Mutating a minibinder against a Nocardioides acyl carrier protein

The target was an acyl carrier protein from Nocardioides.

Target sequence: MTGTTLEPLTSEVRVLVAEIAELHPDQIEPDTPFAEADIDSLLAMEIAVHVESRFDVRFEDAEVKQVQTVRQLAELVARERARQP

Starting binder: SKEFIPLMIFRRAMRAVIENNGNDDIDLDELGLTDEQLEFLDEAEKLYEKYVKKRSKKRKKRAEKILKNMGKVIRKLRKKKKRKRRRKQ

Backbone model:
Amino acid sequence: MTGTTLEPLTSEVRVLVAEIAELHPDQIEPDTPFAEADIDSLLAMEIAVHVESRFDVRFEDAEVKQVQTVRQLAELVARERARQP
Amino acid sequence: SKEFIPLMIFRRAMRAVIENNGNDDIDLDELGLTDEQLEFLDEAEKLYEKYVKKRSKKRKKRAEKILKNMGKVIRKLRKKKKRKRRRKQ
Repeated sequence: MTGTTLEPLTSEVRVLVAEIAELHPDQIEPDTPFAEADIDSLLAMEIAVHVESRFDVRFEDAEVKQVQTVRQLAELVARERARQP
Repeated sequence: SKEFIPLMIFRRAMRAVIENNGNDDIDLDELGLTDEQLEFLDEAEKLYEKYVKKRSKKRKKRAEKILKNMGKVIRKLRKKKKRKRRRKQ
């Protein structure tokens, strides 16, 4: 019933991830592990680059390494946006 | 850890290409790669080649410009590494 504060951002990231990975959006939900969607580490790195560009943020390499889901990536975007003055 | 350095090079090269709208006028110094990290360039090139091989025809076609320009960035990094070696002699 109740939406979350990150729901619109997570939805945008999900669409972008599905586009880059050549998946139908139904094949990747916010909590689907990338490994279950056949998103390997190199594709995940590509996805992170597109997310950085789309949302005008910069991730640290260690942060990108730890991301396994759309929700986690959206949380990274939100965190990096909050650090801007 | 040094295990991730080739992936880091791959990601930074791709970012530079994407942020430059696919143009090859890329400032290599902005990649932030140290001389130590550049020692992993051969491994990063192998990751690039593996990436190109593993993708479907549809994905290769969609990413054609990015893949072409990543190859150029890798070659430019190799030339930069050689010039640094000659200046230290």

All structures and binding outcomes here are computed predictions, with no experimental measurements behind them.

Following Arg12→Met/Lys58→Phe in the first trial, the complex showed about the same predicted binding. In the binder's first helix, position 12 gave up its salt bridge to the target's Asp61. In the third, Phe58 settled against the target's Glu22, which lysine had only grazed. The effects may have cancelled, or both may have been small. The starting binder remained the template, meaning the best design so far and the basis for the next trial.

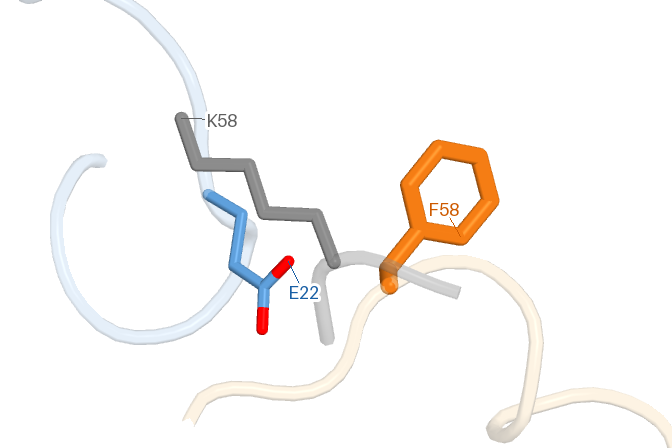
Lys58→Phe beside the target's Glu22, with the old side chain in gray, the new one in orange and the target in blue. Dashes in these pictures mark polar contacts in a single prediction; the text follows the consensus of the predictions, so the two can differ.

Scoring Met14→Tyr suggested better binding to the target. Methionine, in the first helix, had rested against the target's Glu46 and Val49. Tyrosine kept both contacts and also reached His50, forming a hydrogen bond with it. A ring with a polar tip plausibly suited this partly greasy, partly polar stretch of helix. Tyr14 joined the template.

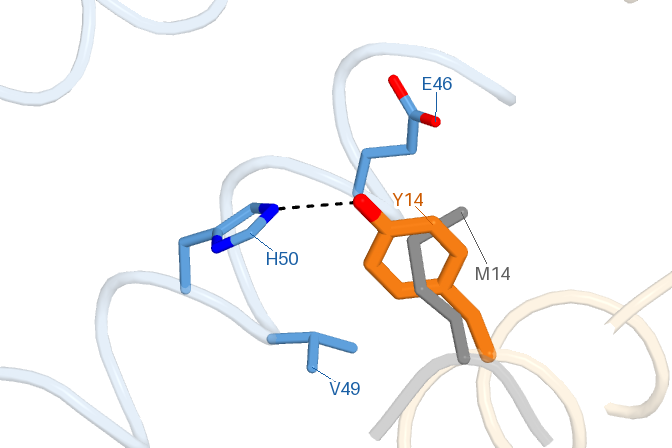
Met14→Tyr with the target's Glu46, Val49 and His50.

After Arg15→Lys, the binder was predicted to lose affinity relative to the template. Lysine preserved the contact with the target's Val49 and the salt bridge to Glu52. It no longer lay against the target's Arg58, though it remained near that like charge. Arginine's flat guanidinium group can stack on another arginine, which may explain its advantage. Arg15 stayed.

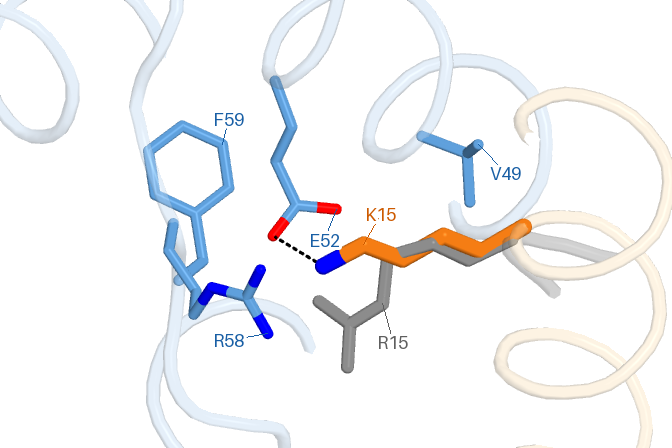
Arg15→Lys with the target's Val49, Glu52, Arg58 and Phe59.

The sequence containing Arg11→Tyr bound about as tightly as the template in the prediction. Arginine had touched the target's Met45, Val49 and Val64 while forming salt bridges with Glu52 and Asp61. Tyrosine kept the nonpolar contacts and hydrogen-bonded to Glu52, which apparently made up for the lost charge pairs. With no gain, Arg11 was retained.

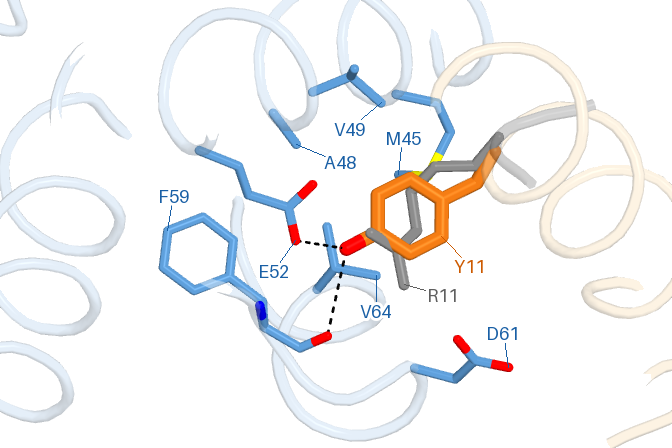
Arg11→Tyr among the target's Met45, Ala48, Val49, Glu52, Phe59, Asp61 and Val64.

When introduced into the binder's second helix, Tyr51→Glu improved predicted binding. Tyrosine had touched the target's Leu42, Leu43 and Glu46, hydrogen-bonding to the last. Glutamate kept only Leu42 and sat near the like charge of Asp40, which lost its salt bridge to the binder's Lys54. Those changes hardly explain a gain, so the benefit may have come from contacts formed elsewhere: binder Met8 with target Val64, binder Tyr48 with target Leu42, and binder Arg59 with the backbone of target Ala21. Glu51 was carried forward.

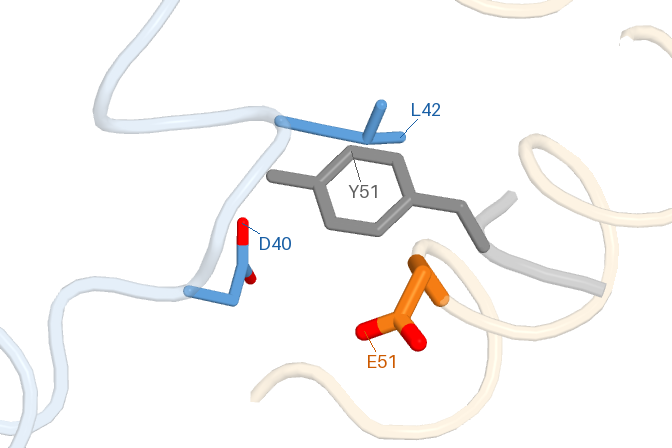
Tyr51→Glu near the target's Asp40 and Leu42.

Following Ala63→Lys, the complex showed greatly impaired predicted binding. Alanine, in the third helix, had made no lasting contact, and lysine merely brushed the target's Ile20. Elsewhere, the binder's Met8, Phe10 and Tyr48 lost their contacts with the target's Val64, Met45 and Leu42, respectively. The longer side chain may have disturbed how the binder sat, and the mutation was dropped.

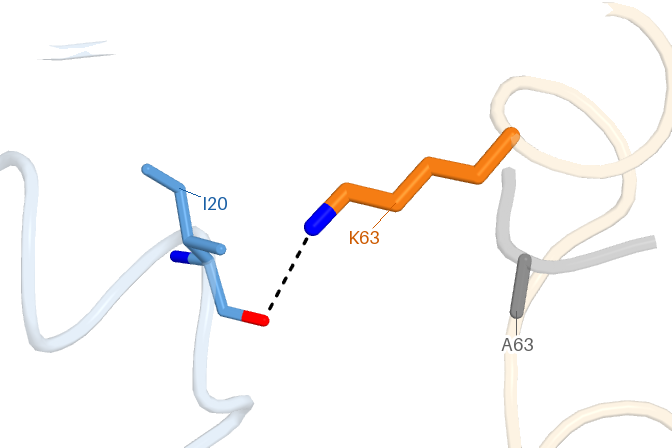
Ala63→Lys beside the target's Ile20.

Scoring Arg11→Phe suggested poorer binding. Arginine's salt bridges to the target's Glu52 and Asp61 disappeared, along with its hydrogen bond to the Phe59 backbone. The ring lay against Leu42, Met45, Glu46 and Val49 in a repositioned complex, and the binder's Phe10 lost its hold on Leu42 and Met45. Since tyrosine had been tolerated, position 11 seemed to need a polar tip able to reach Glu52. The template kept arginine.

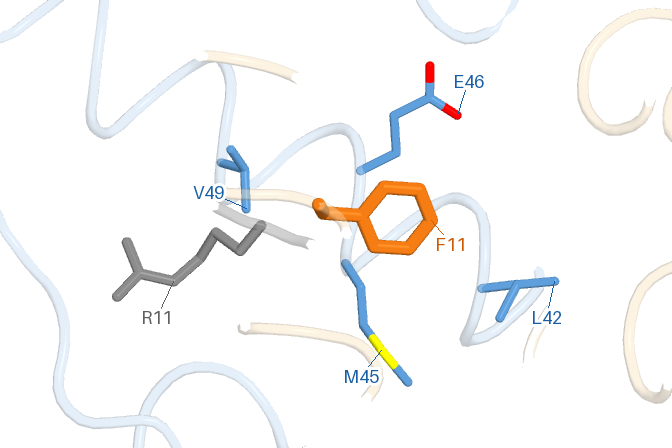
Arg11→Phe with the target's Leu42, Met45, Glu46 and Val49.

After Arg12→Lys, the binder's computed affinity fell below the template's. Both side chains formed a salt bridge with the target's Asp61, so the local contacts did not explain the drop, particularly as methionine had been tolerated in the earlier double mutant. The neighbouring Arg11 did lose its hydrogen bond to the target's Phe59 backbone. Arg12 remained.

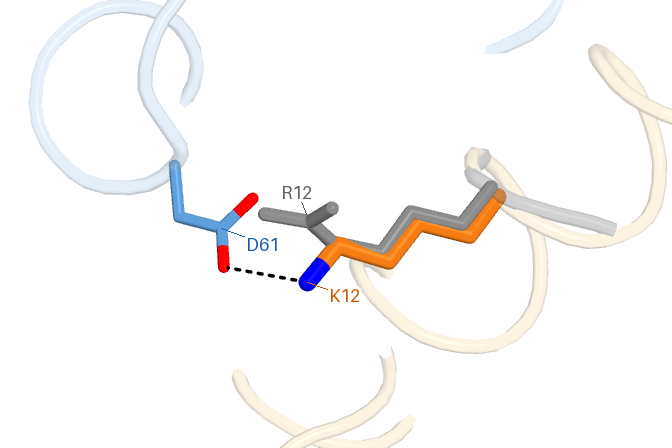
Arg12→Lys beside the target's Asp61.

The sequence containing Glu51→His was predicted to bind more loosely. Where glutamate had touched only the target's Leu42, histidine also reached Leu43 and hydrogen-bonded to Glu46, much as the original tyrosine had. The binder's Met8 and Tyr48 lost their contacts with the target's Val64 and Leu42. A ring at position 51 may have won local contacts at the expense of the wider fit, and Glu51 stayed.

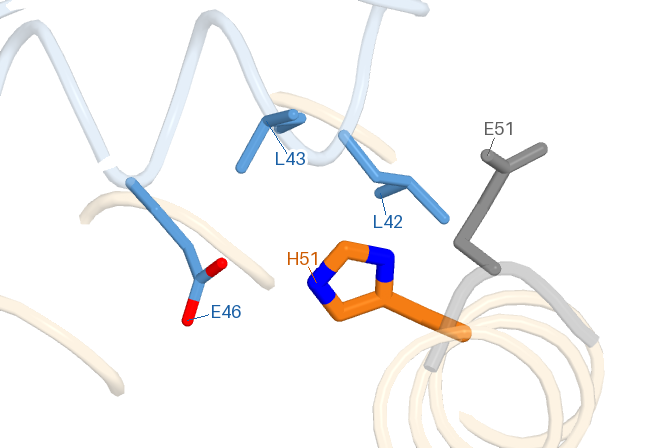
Glu51→His with the target's Leu42, Leu43 and Glu46.

When introduced into the third helix, Ile66→Val had little effect on predicted binding. Isoleucine had only skimmed the target's Glu46, and the shorter valine made no persistent contact. The binder's Arg62 lost a salt bridge to the target's Glu46 but gained contact with Ile20. Position 66 appeared peripheral, and the template was unchanged.

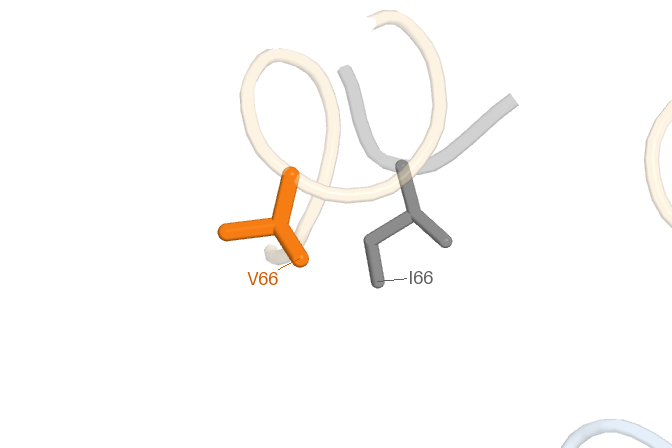
Ile66→Val, with no target residue close enough to draw.

Following Phe10→Tyr, the complex showed weaker modelled binding. Phenylalanine, in the first helix, had covered the target's Leu42, Met45 and Glu46. Tyrosine added a hydrogen bond to Glu46 but lost Met45, as did the binder's Leu7. The hydroxyl may have drawn the ring away from a more valuable hydrophobic contact. The mutation was set aside.

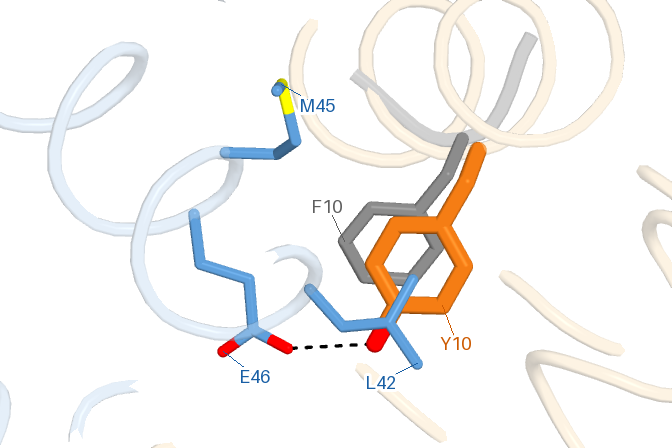
Phe10→Tyr with the target's Leu42, Met45 and Glu46.

Scoring Glu51→Gly/Lys58→Glu suggested poorer binding. Glycine retained only a faint contact with the target's Leu42, and Glu58 lost lysine's marginal contact with the target's Glu22. Glycine tends to destabilize helices, and another acid is an awkward match for an acidic surface, so either mutation could have been responsible. Neither was kept.

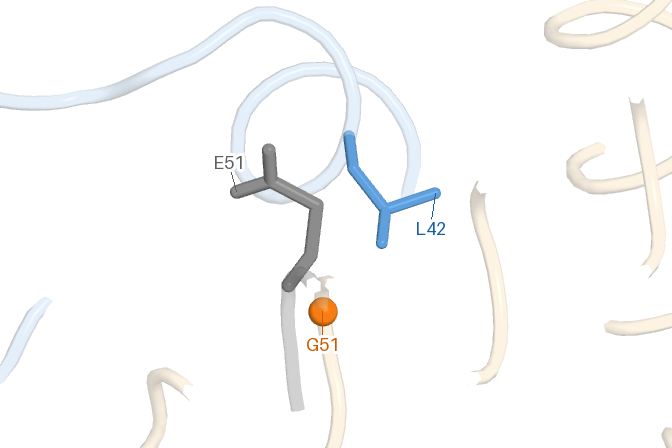
Glu51→Gly beside the target's Leu42.

After Phe10→Trp, the binder was expected to have lower affinity than the template. The larger ring held on to the target's Met45 but gave up Leu42 and Glu46, and the binder's Arg12 lost its salt bridge to the target's Asp61. Of the three aromatic residues tried here, only phenylalanine spanned both Leu42 and Met45, a likely reason for its advantage. Phe10 stayed.

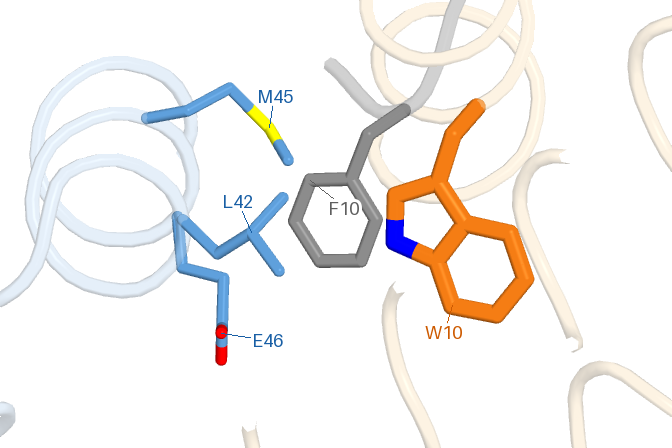
Phe10→Trp with the target's Leu42, Met45 and Glu46.

The sequence containing Phe4→Asp/Arg12→Lys bound far more loosely in the prediction. Phe4, early in the first helix, had leaned on the target's Asp61 and Lys65. Aspartate replaced that packing with a salt bridge to Lys65, while Lys12 no longer engaged Asp61. Because Arg12→Lys alone had cost less, losing the ring probably added to the damage. Both mutations were discarded.

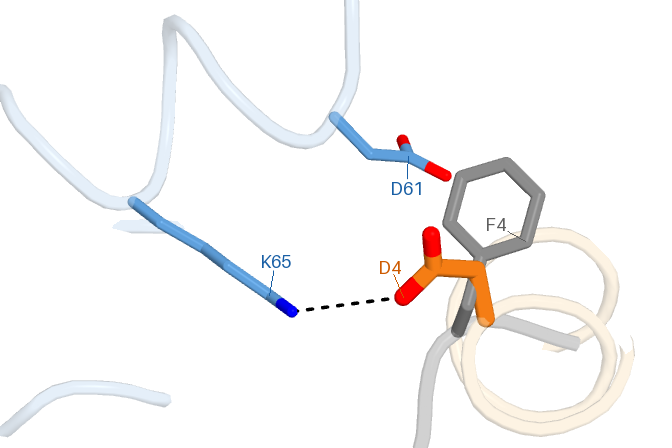
Phe4→Asp with the target's Asp61 and Lys65.

When introduced together, Glu3→Tyr/Tyr48→Ile improved predicted binding. Glu3, in the binder's opening loop, had grazed the target's Ser41, whereas Tyr3 made no stable contact. In the second helix, Ile48 touched the target's Leu42 just as tyrosine had, and the binder's Ile18 gained contact with the target's His50. Removing a negative charge near an acidic target could have helped, as could a better aliphatic fit against leucine, but the trial did not separate them. Both entered the template.

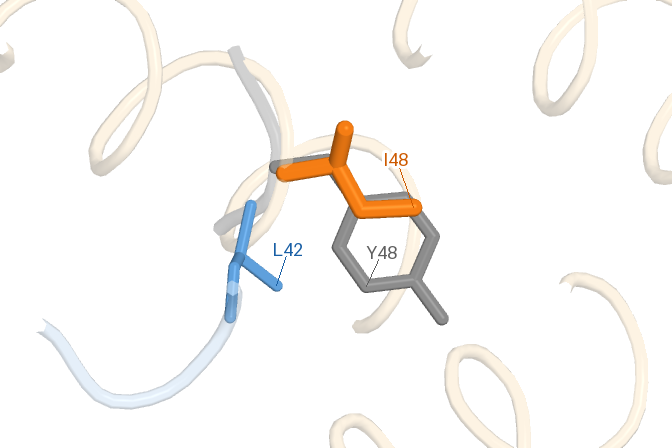
Tyr48→Ile beside the target's Leu42.

Following Arg59→Asn, the complex showed impaired predicted binding. From the third helix, arginine had formed a salt bridge with the target's Asp38 and hydrogen bonds to the backbones of Ala21 and Asp38. Asparagine, shorter and uncharged, maintained none of these, which probably accounted for the loss. Arg59 was retained.

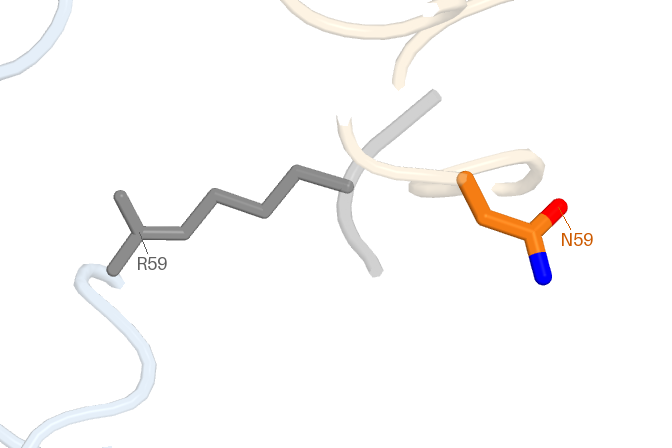
Arg59→Asn, with no target residue near enough to draw.

Scoring Ile48→Tyr/Arg59→Met suggested much poorer binding. The restored Tyr48 kept its contact with the target's Leu42 and added a hydrogen bond to Glu46. Met59 lay against the target's Glu22 and Leu43 but could not reproduce arginine's polar interactions, and the binder's Phe10 came away from the target's Leu42. The result was consistent with a need for arginine at 59, although the two mutations could not be weighed separately. Neither was adopted.

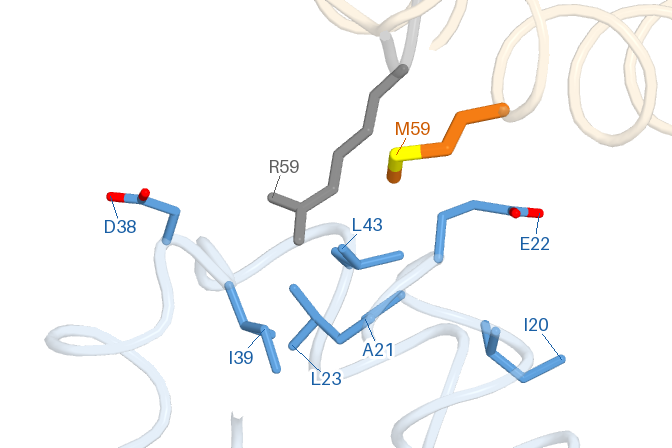
Arg59→Met among the target's Ile20, Ala21, Glu22, Leu23, Asp38, Ile39 and Leu43.

The best design overall carried Glu3→Tyr/Met14→Tyr/Tyr48→Ile/Tyr51→Glu. It was predicted to bind far better than the starting binder, with a confidently modelled interface.

Final binder: SKYFIPLMIFRRAYRAVIENNGNDDIDLDELGLTDEQLEFLDEAEKLIEKEVKKRSKKRKKRAEKILKNMGKVIRKLRKKKKRKRRRKQ

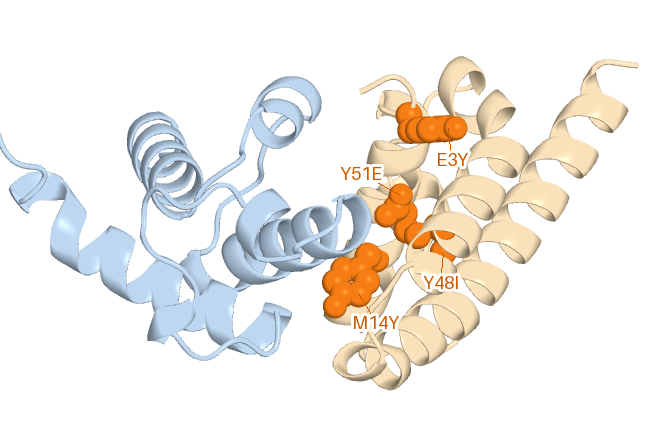
The final complex, with the target in pale blue, the binder in pale orange and the side chains that differ from the start as orange spheres.

For this target, the predictions favored a binder whose first helix covered the hydrophobic strip of Leu42, Met45, Val49 and Val64. On the binder, that meant phenylalanine at 10, supported by Leu7, Met8 and Ile18, and tyrosine at 14 to reach the target's His50. The binder's Phe4 seemed worth keeping against the target's Asp61 and Lys65. In the second helix, Ile48 and Glu51 were the favored pair beside the target's Leu42.

Around that strip, the predictions favored arginines facing the target's acids. Binder Arg11 paired with Glu52 and Asp61, Arg12 with Asp61, Arg15 with Glu52, and Arg59 with Asp38 and nearby backbone. Tyrosine was a workable alternative at 11, and valine at the peripheral position 66.

The predictions disfavored lysine at binder positions 12, 15 and 63, a ring without a polar tip at 11, larger rings at 10, tyrosine or histidine at 51, and the uncharged replacements tried at 59. An extra polar contact was no guarantee of a gain: new hydrogen bonds to the target's Glu46 repeatedly appeared in designs with weaker predicted binding, alongside lost hydrophobic contacts.